The binder covers a surface of a NUDIX domain-containing protein made up of an exposed strand, the loops at either end, and neighbouring helices. All structures and binding effects described here are computed predictions, not measurements.

Target sequence: MTATTARCLIRDLDELLVEEVADPDEGRVYRPLGRDVRADESPEEAVREAFRETLGVDLSWVTVLGDYDGVRVFEASVDDSWLYDETGVTVYDPDTEETTRLAWLHVEDFEKYGEVLRPEGLLDDL

Starting minibinder, 66 residues: SRRPLFIIRVTVGDGALFFLLRLDDRGEIVIESVNSTAVDKTPEEIRAIMDEAIAENEPPLRELLQ

Folding the sequences together gives this model.
């Protein structure tokens, strides 16, 4: 199978914008925001739409970081400055009753303090 | 001190409204702004959508804003 998931990392100096996700083995893990790639879209289109659908923001400077076991990871900037001024943001979608929790975490949280960044291998390329 | 930023996402047709909510120093809700994608609504209509969404989702919003 080709890449079925696309995610996009937003960086501010040594901080990474990541989504908190429950994990049966680790308790919680973190990953860049993204979603599954639909049949009629490219991986880049999938991440652009994920940010529009979740946060109502647009991406600039979208470039490929790599492929990690079926996950295509991009790096980009967000055009709206408010996202860079917060420690995080929580988004509630009443249609799905889902909550998305985003946080800025420092690279050292993953390298030194035991937080888990997914997909595996991504941290090594940062 | 910084307060959490919260968004309620409300589907409108093929687009969405994103109501950005924050608690102030007194614990009261402050509406920071509204963002939209592919939405063709008047300000009055947007206000009505916001009021309804907050009213209909009070329990989960109250939990998130604490």
């Amino acid at each position: 199978m080709t890449a079925t998931t696309a995610r996009c990392l937003i960086r501010d100096l040594d901080e990474l914008l990541v989504e908190e996700v429950a994990d049966p083995d680790e308790g919680r893990v973190y990953r860049p925001l993204g979603r599954d790639v639909r049949a009629d879209e490219s991986p880049e289109e999938a991440v652009r739409e994920a940010f529009r659908e979740t946060l109502g923001v647009d991406l600039s400077w979208v470039t490929v970081l790599g492929d990690y076991d079926g996950v295509r990871v991009f790096e980009a900037s967000v055009d709206d400055s408010w996202l860079y001024d917060e420690t995080g943001v929580t988004v509630y979608d009443p249609d799905t009753e889902e909550t998305t929790r985003l946080a800025w975490l420092h690279v050292e949280d993953f390298e030194k303090y035991g937080e888990v960044l997914r997909p595996e291998g991504l941290l090594d390329d940062l | 001190s910084r307060r959490p930023l919260f968004i309620i996402r409300v589907t409108v047709g093929d687009g969405a409204l994103f109501f950005l909510l924050r608690l102030d120093d007194r614990g009261e809700i402050v509406i920071e702004s509204v963002n939209s994608t592919a939405v063709d609504k008047t300000p009055e209509e947007i206000r009505a959508i916001m009021d309804e969404a907050i009213a209909e989702n009070e329990p989960p919003l109250r939990e998130l804003l604490q």

Each step alters the template, meaning the best design so far, and is compared with it. Residues belong to the binder unless marked as the target's.

Q: Do Phe19→Pro and Thr37→Val improve predicted recognition of the target?

A: Yes, predicted recognition improves greatly, and this variant becomes the template. Position 37, on the fourth strand, swaps a hydroxyl for a methyl and shifts from target Arg52 to target Gly56, whose exposed backbone may suit a small nonpolar neighbour. Position 19 makes no lasting contact either way, but neither substitution can be credited alone.

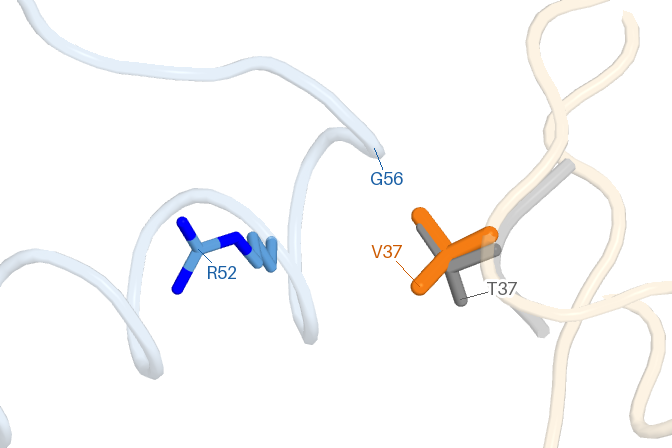
Thr37→Val beside target Arg52 and Gly56, with the old side chain gray, the new one orange and target residues blue. Throughout, dashed lines are the polar contacts of just the one model drawn; the text follows the consensus of the predictions, so the two can differ.

Q: Could Ile8→Met and Asn35→Gln give the binder a tighter hold?

A: No, the modelled hold stays similar, and the template stands. Methionine rests against target Pro94 as isoleucine does. The longer Gln35 reaches target Trp82, which Asn35 only grazes, without evident benefit.

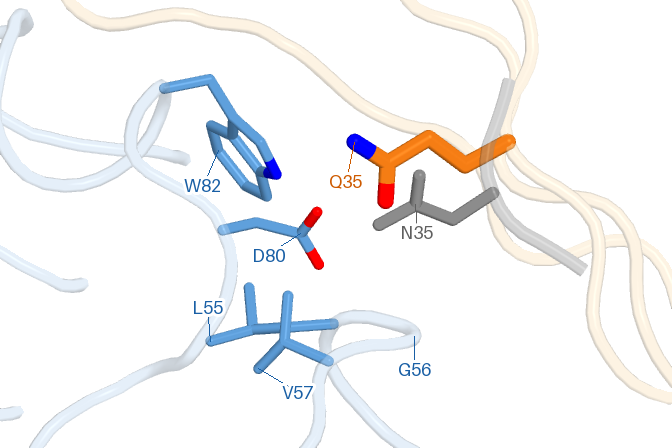
Asn35→Gln near target Leu55, Gly56, Val57, Asp80 and Trp82.

Q: How do Phe18→Ile and Leu20→Val change binding?

A: They erode predicted binding severely. On the third strand, Phe18 spreads across target Glu53, Thr54, Leu55 and Gly56 at a helix end, whereas isoleucine reaches only Leu55. Val20 loses leucine's faint contact with target Trp82. Both smaller side chains probably leave surface uncovered.

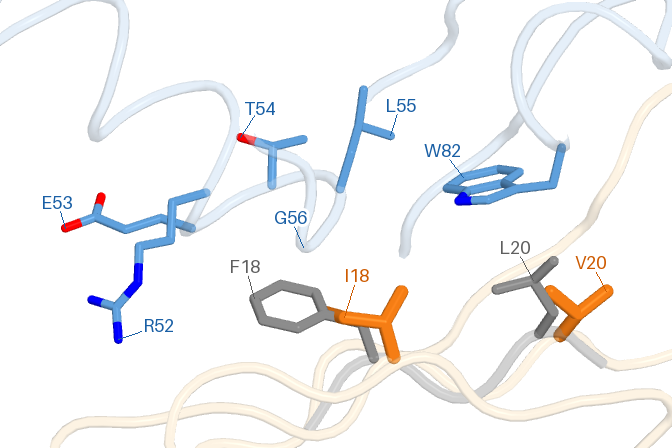
Phe18→Ile and Leu20→Val with target Arg52 through Gly56 and Trp82.

Q: Is complex formation favoured or disfavoured by Phe6→Gln and Leu20→Lys?

A: Strongly favoured in the prediction, so both join the template. On the first strand, Gln6 keeps phenylalanine's contact with target Thr90 and adds a hydrogen bond to its backbone. Lys20 lies against target Trp82, which leucine only brushes; lysine's long, positively tipped chain may suit that aromatic ring.

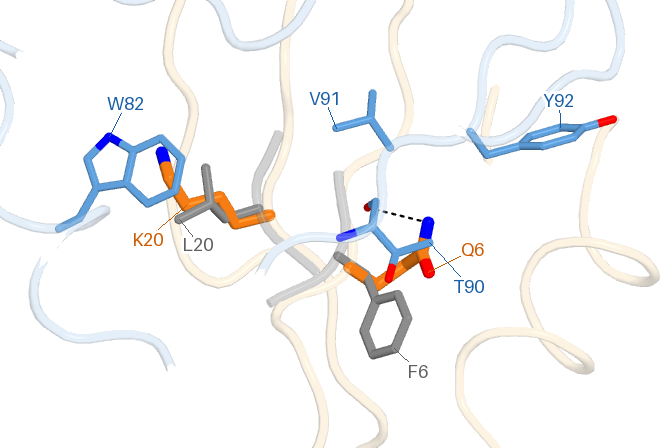
Phe6→Gln and Leu20→Lys with target Trp82, Thr90, Val91 and Tyr92.

Q: Is binding gained or reduced with Ile8→Leu and Lys20→Leu?

A: Predicted binding is sharply reduced. Leu8 still meets target Pro94 and Leu20 meets target Trp82, so these contacts explain little. Elsewhere, Pro4 and Leu61 lose their packing against the target.

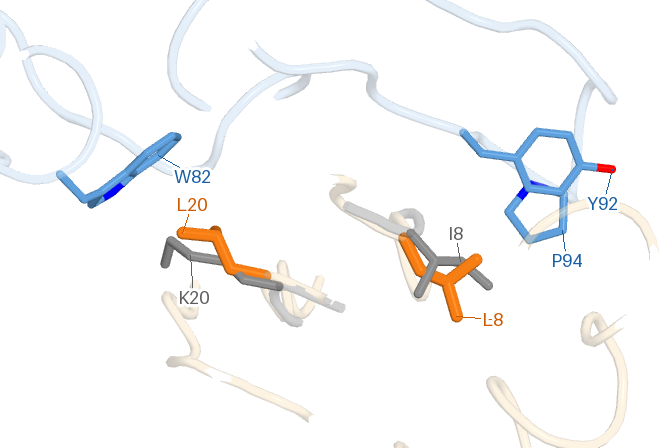
Ile8→Leu and Lys20→Leu with target Trp82, Tyr92 and Pro94.

Q: Do Ile7→Tyr and Phe18→Val confer improved recognition?

A: No, computed recognition worsens greatly. Tyr7 keeps isoleucine's contacts with target Trp82, Val89 and Val91 and adds a hydrogen bond to target Glu86, but the binder shifts and Leu5 leaves that tryptophan. Val18 retains only target Leu55. Extra bulk at one position and lost coverage at the other may both contribute.

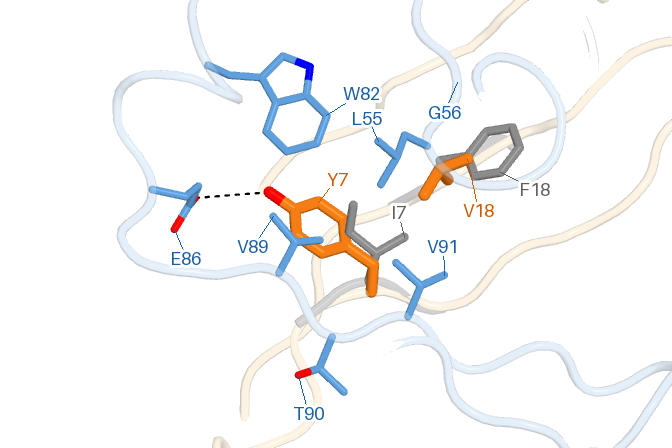
Ile7→Tyr and Phe18→Val with target Leu55, Gly56, Trp82, Glu86 and Val89 through Val91.

Q: Could Phe18→Ala and Leu64→Ala tighten the hold on the target?

A: No, the expected hold is far looser. Ala18 merely skims target Leu55 and Gly56, while position 64, on the binder's helix, lets go of target Tyr92. Methyl groups seem too short to preserve these patches.

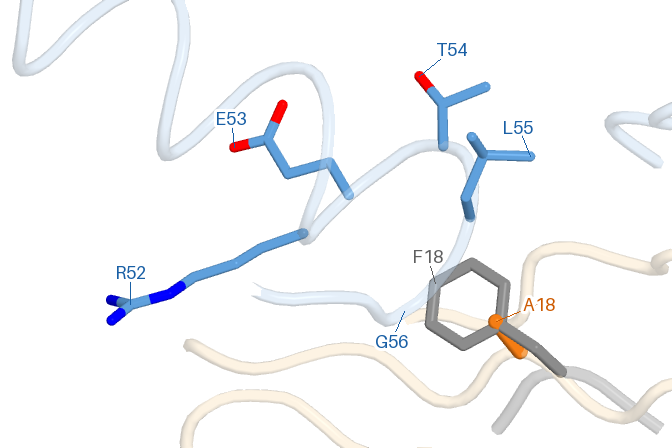
Phe18→Ala opposite target Arg52 through Gly56.

Q: What do Thr11→Arg and Phe18→Gln do to binding?

A: They greatly weaken it in the model. Arg11 replaces a hydrogen bond to target Asp95 with salt bridges to target Asp93 and Asp95. Gln18 touches target Leu55 and hydrogen-bonds to the backbone of target Arg52 and Glu53. These added polar contacts apparently cannot replace the ring's broad packing.

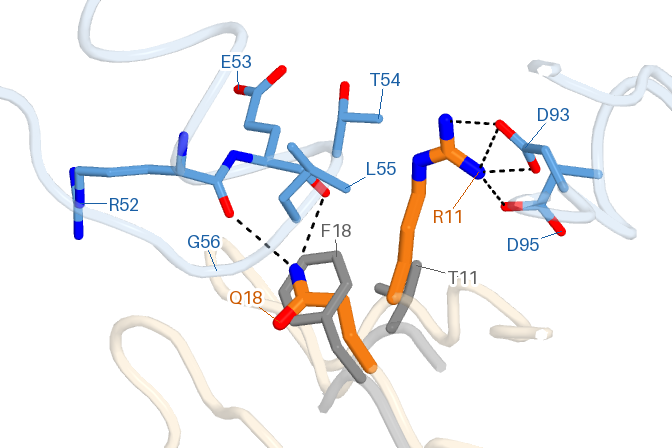
Phe18→Gln and Thr11→Arg with target Arg52 through Gly56, Asp93 and Asp95.

Q: Do Phe18→Ala and Asn35→His favour or disfavour the complex?

A: They are predicted to disfavour it heavily. Alanine again gives up most of the ring's coverage. His35 engages target Trp82 but forfeits the hydrogen bonds that Asn35 makes in this template, to target Asp80 and the backbone of target Gly56.

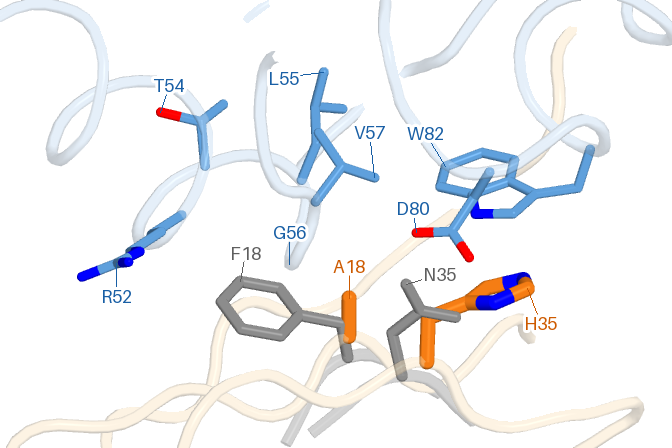
Phe18→Ala and Asn35→His with target Arg52, Thr54 through Val57, Asp80 and Trp82.

Q: Does binding rise or fall with Ile8→Leu and Pro43→Glu?

A: Neither; predicted binding is about unchanged, and the template stays. Leu8 preserves the contact with target Pro94, and helix position 43 makes no steady contact. Since Leu8 is tolerated here, Lys20→Leu probably accounts for the earlier drop when those two are paired.

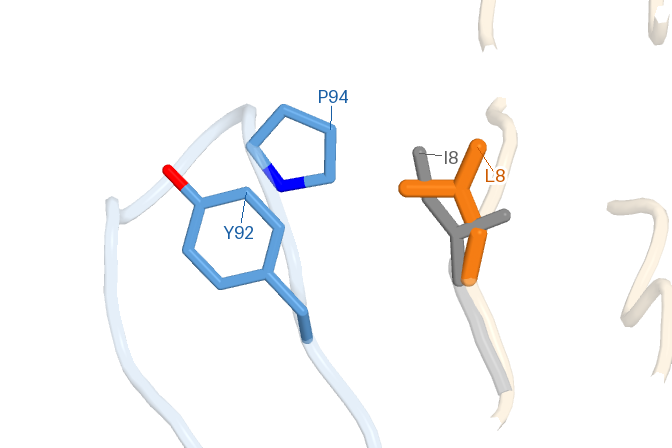
Ile8→Leu beside target Tyr92 and Pro94.

Q: Is the target better recognised with Leu5→Asp and Asn57→Tyr?

A: No, modelled recognition is much poorer. Asp5 keeps the backbone pairing but loses leucine's packing against target Trp82 and brings a negative charge near target Glu86, a likely repulsion. Tyr57 keeps asparagine's contact with target Pro94 but not target Tyr92.

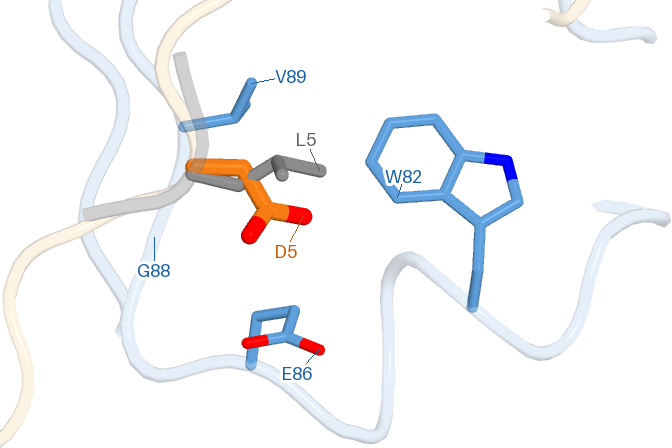
Leu5→Asp among target Trp82, Glu86, Gly88 and Val89.

Q: Could Ile8→Phe and Ala38→Lys strengthen the binder's grip?

A: No, the predicted grip is looser. Phe8 touches target Tyr92 as well as Pro94, while Asn57 and Leu61 lose that tyrosine, perhaps displaced by the ring. Loop position 38 has no stable target contact before or after.

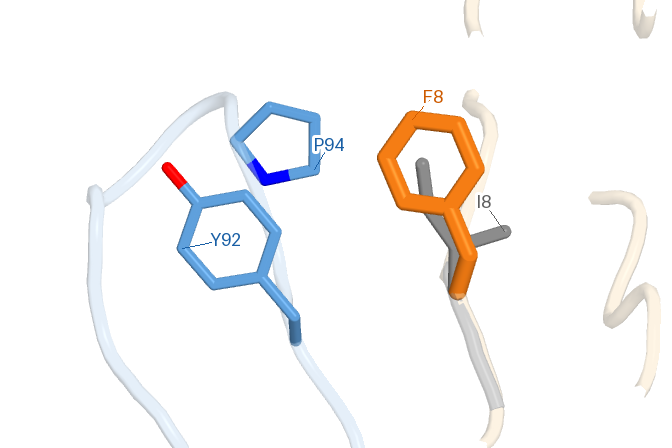
Ile8→Phe beside target Tyr92 and Pro94.

Q: How is binding affected by Lys20→Asn and Pro43→Glu?

A: Computed binding declines. The short asparagine no longer reaches target Trp82. Glu43 again makes no lasting contact and is tolerated in an earlier step, which points to the loss of lysine.

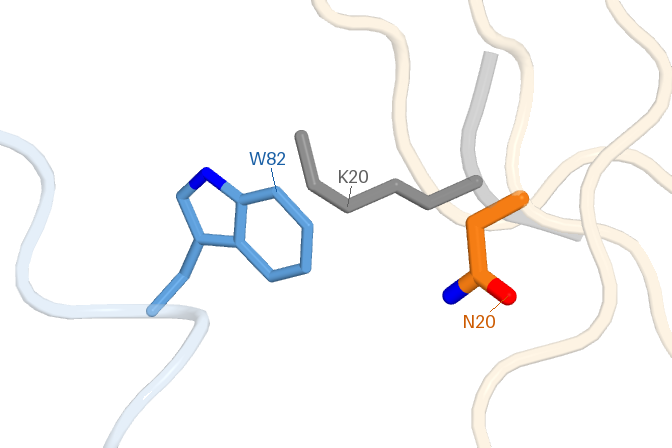
Lys20→Asn near target Trp82.

Q: Is complex formation helped or hindered by Ile7→Tyr and Asn35→Met?

A: Greatly hindered, by prediction. Tyr7 again bonds to target Glu86 while Leu5 leaves target Trp82, suggesting that tyrosine crowds this site. Met35 touches that tryptophan but sacrifices asparagine's hydrogen bonds, so the cost may be shared.

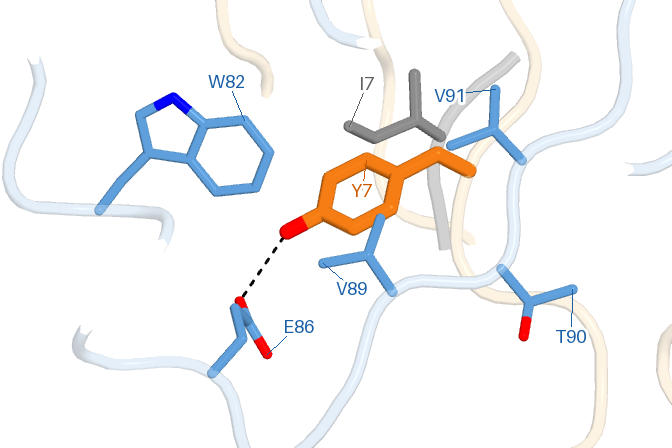
Ile7→Tyr among target Trp82, Glu86 and Val89 through Val91.

Q: Could Pro60→Ile and Leu61→Ser make the hold firmer?

A: No, the computed hold stays similar, and the template is kept. Ile60 takes over proline's contact with target Tyr92, while the small, polar Ser61 loses leucine's. A new salt bridge from Arg22 to target Glu86 may help compensate.

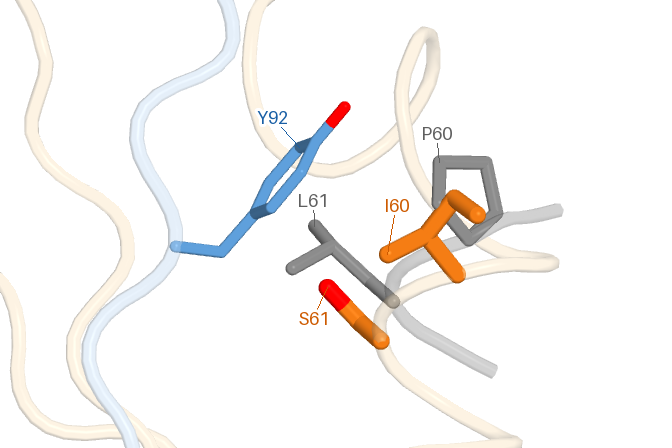
Pro60→Ile and Leu61→Ser beside target Tyr92.

Q: Is binding gained or reduced with Arg3→Met and Leu64→Gly?

A: Predicted binding is greatly reduced. In the template, Arg3 only grazes target Thr87, and Leu64 rests on target Tyr92. The variant cannot be placed reliably, so its contacts are unknown. Glycine removes the side chain and may also loosen the helix.

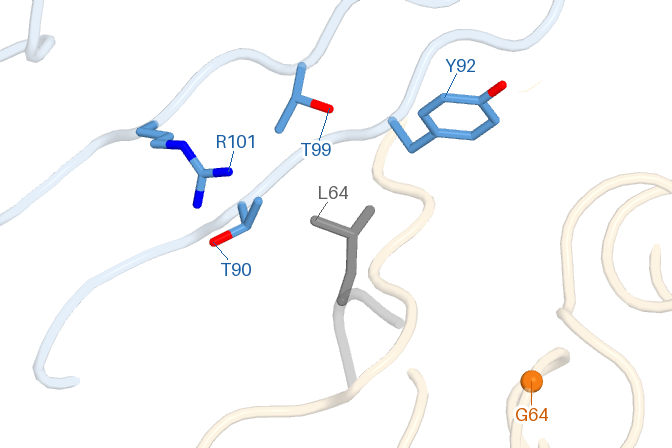
Leu64→Gly, overlaid on the template's pose, with target Thr90, Tyr92, Thr99 and Arg101.

The best design overall carries Phe6→Gln, Phe19→Pro, Leu20→Lys and Thr37→Val, and is predicted to bind far better than the start.

Final sequence: SRRPLQIIRVTVGDGALFPKLRLDDRGEIVIESVNSVAVDKTPEEIRAIMDEAIAENEPPLRELLQ

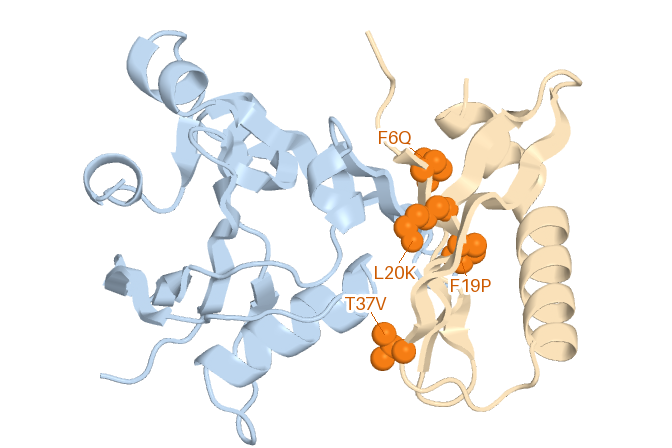
The whole final complex, with the target pale blue, the binder pale orange and side chains that differ from the start as orange spheres.

For this target, the predictions favour a binder strand whose backbone pairs with target Gly88, Thr90 and Tyr92, with aliphatic Leu5 and Ile7 against target Trp82. They favour a broad aromatic ring at position 18, over target Glu53 through Gly56, and lysine at 20 beside the tryptophan. Around target Tyr92, the best design keeps Asn57 and Leu64, while positions 60 and 61 appear more forgiving. It also has hydrogen-bonding amides at 6 and 35 and a small nonpolar side chain at 37, though paired substitutions leave individual contributions uncertain. Position 8 accepts medium-sized hydrophobic residues.

The predictions argue against smaller side chains at 18 or 64, leucine or asparagine at 20, bulky rings at 7 or 8, and a negative charge at 5. Extra polar contacts do not appear to repay the loss of broad packing.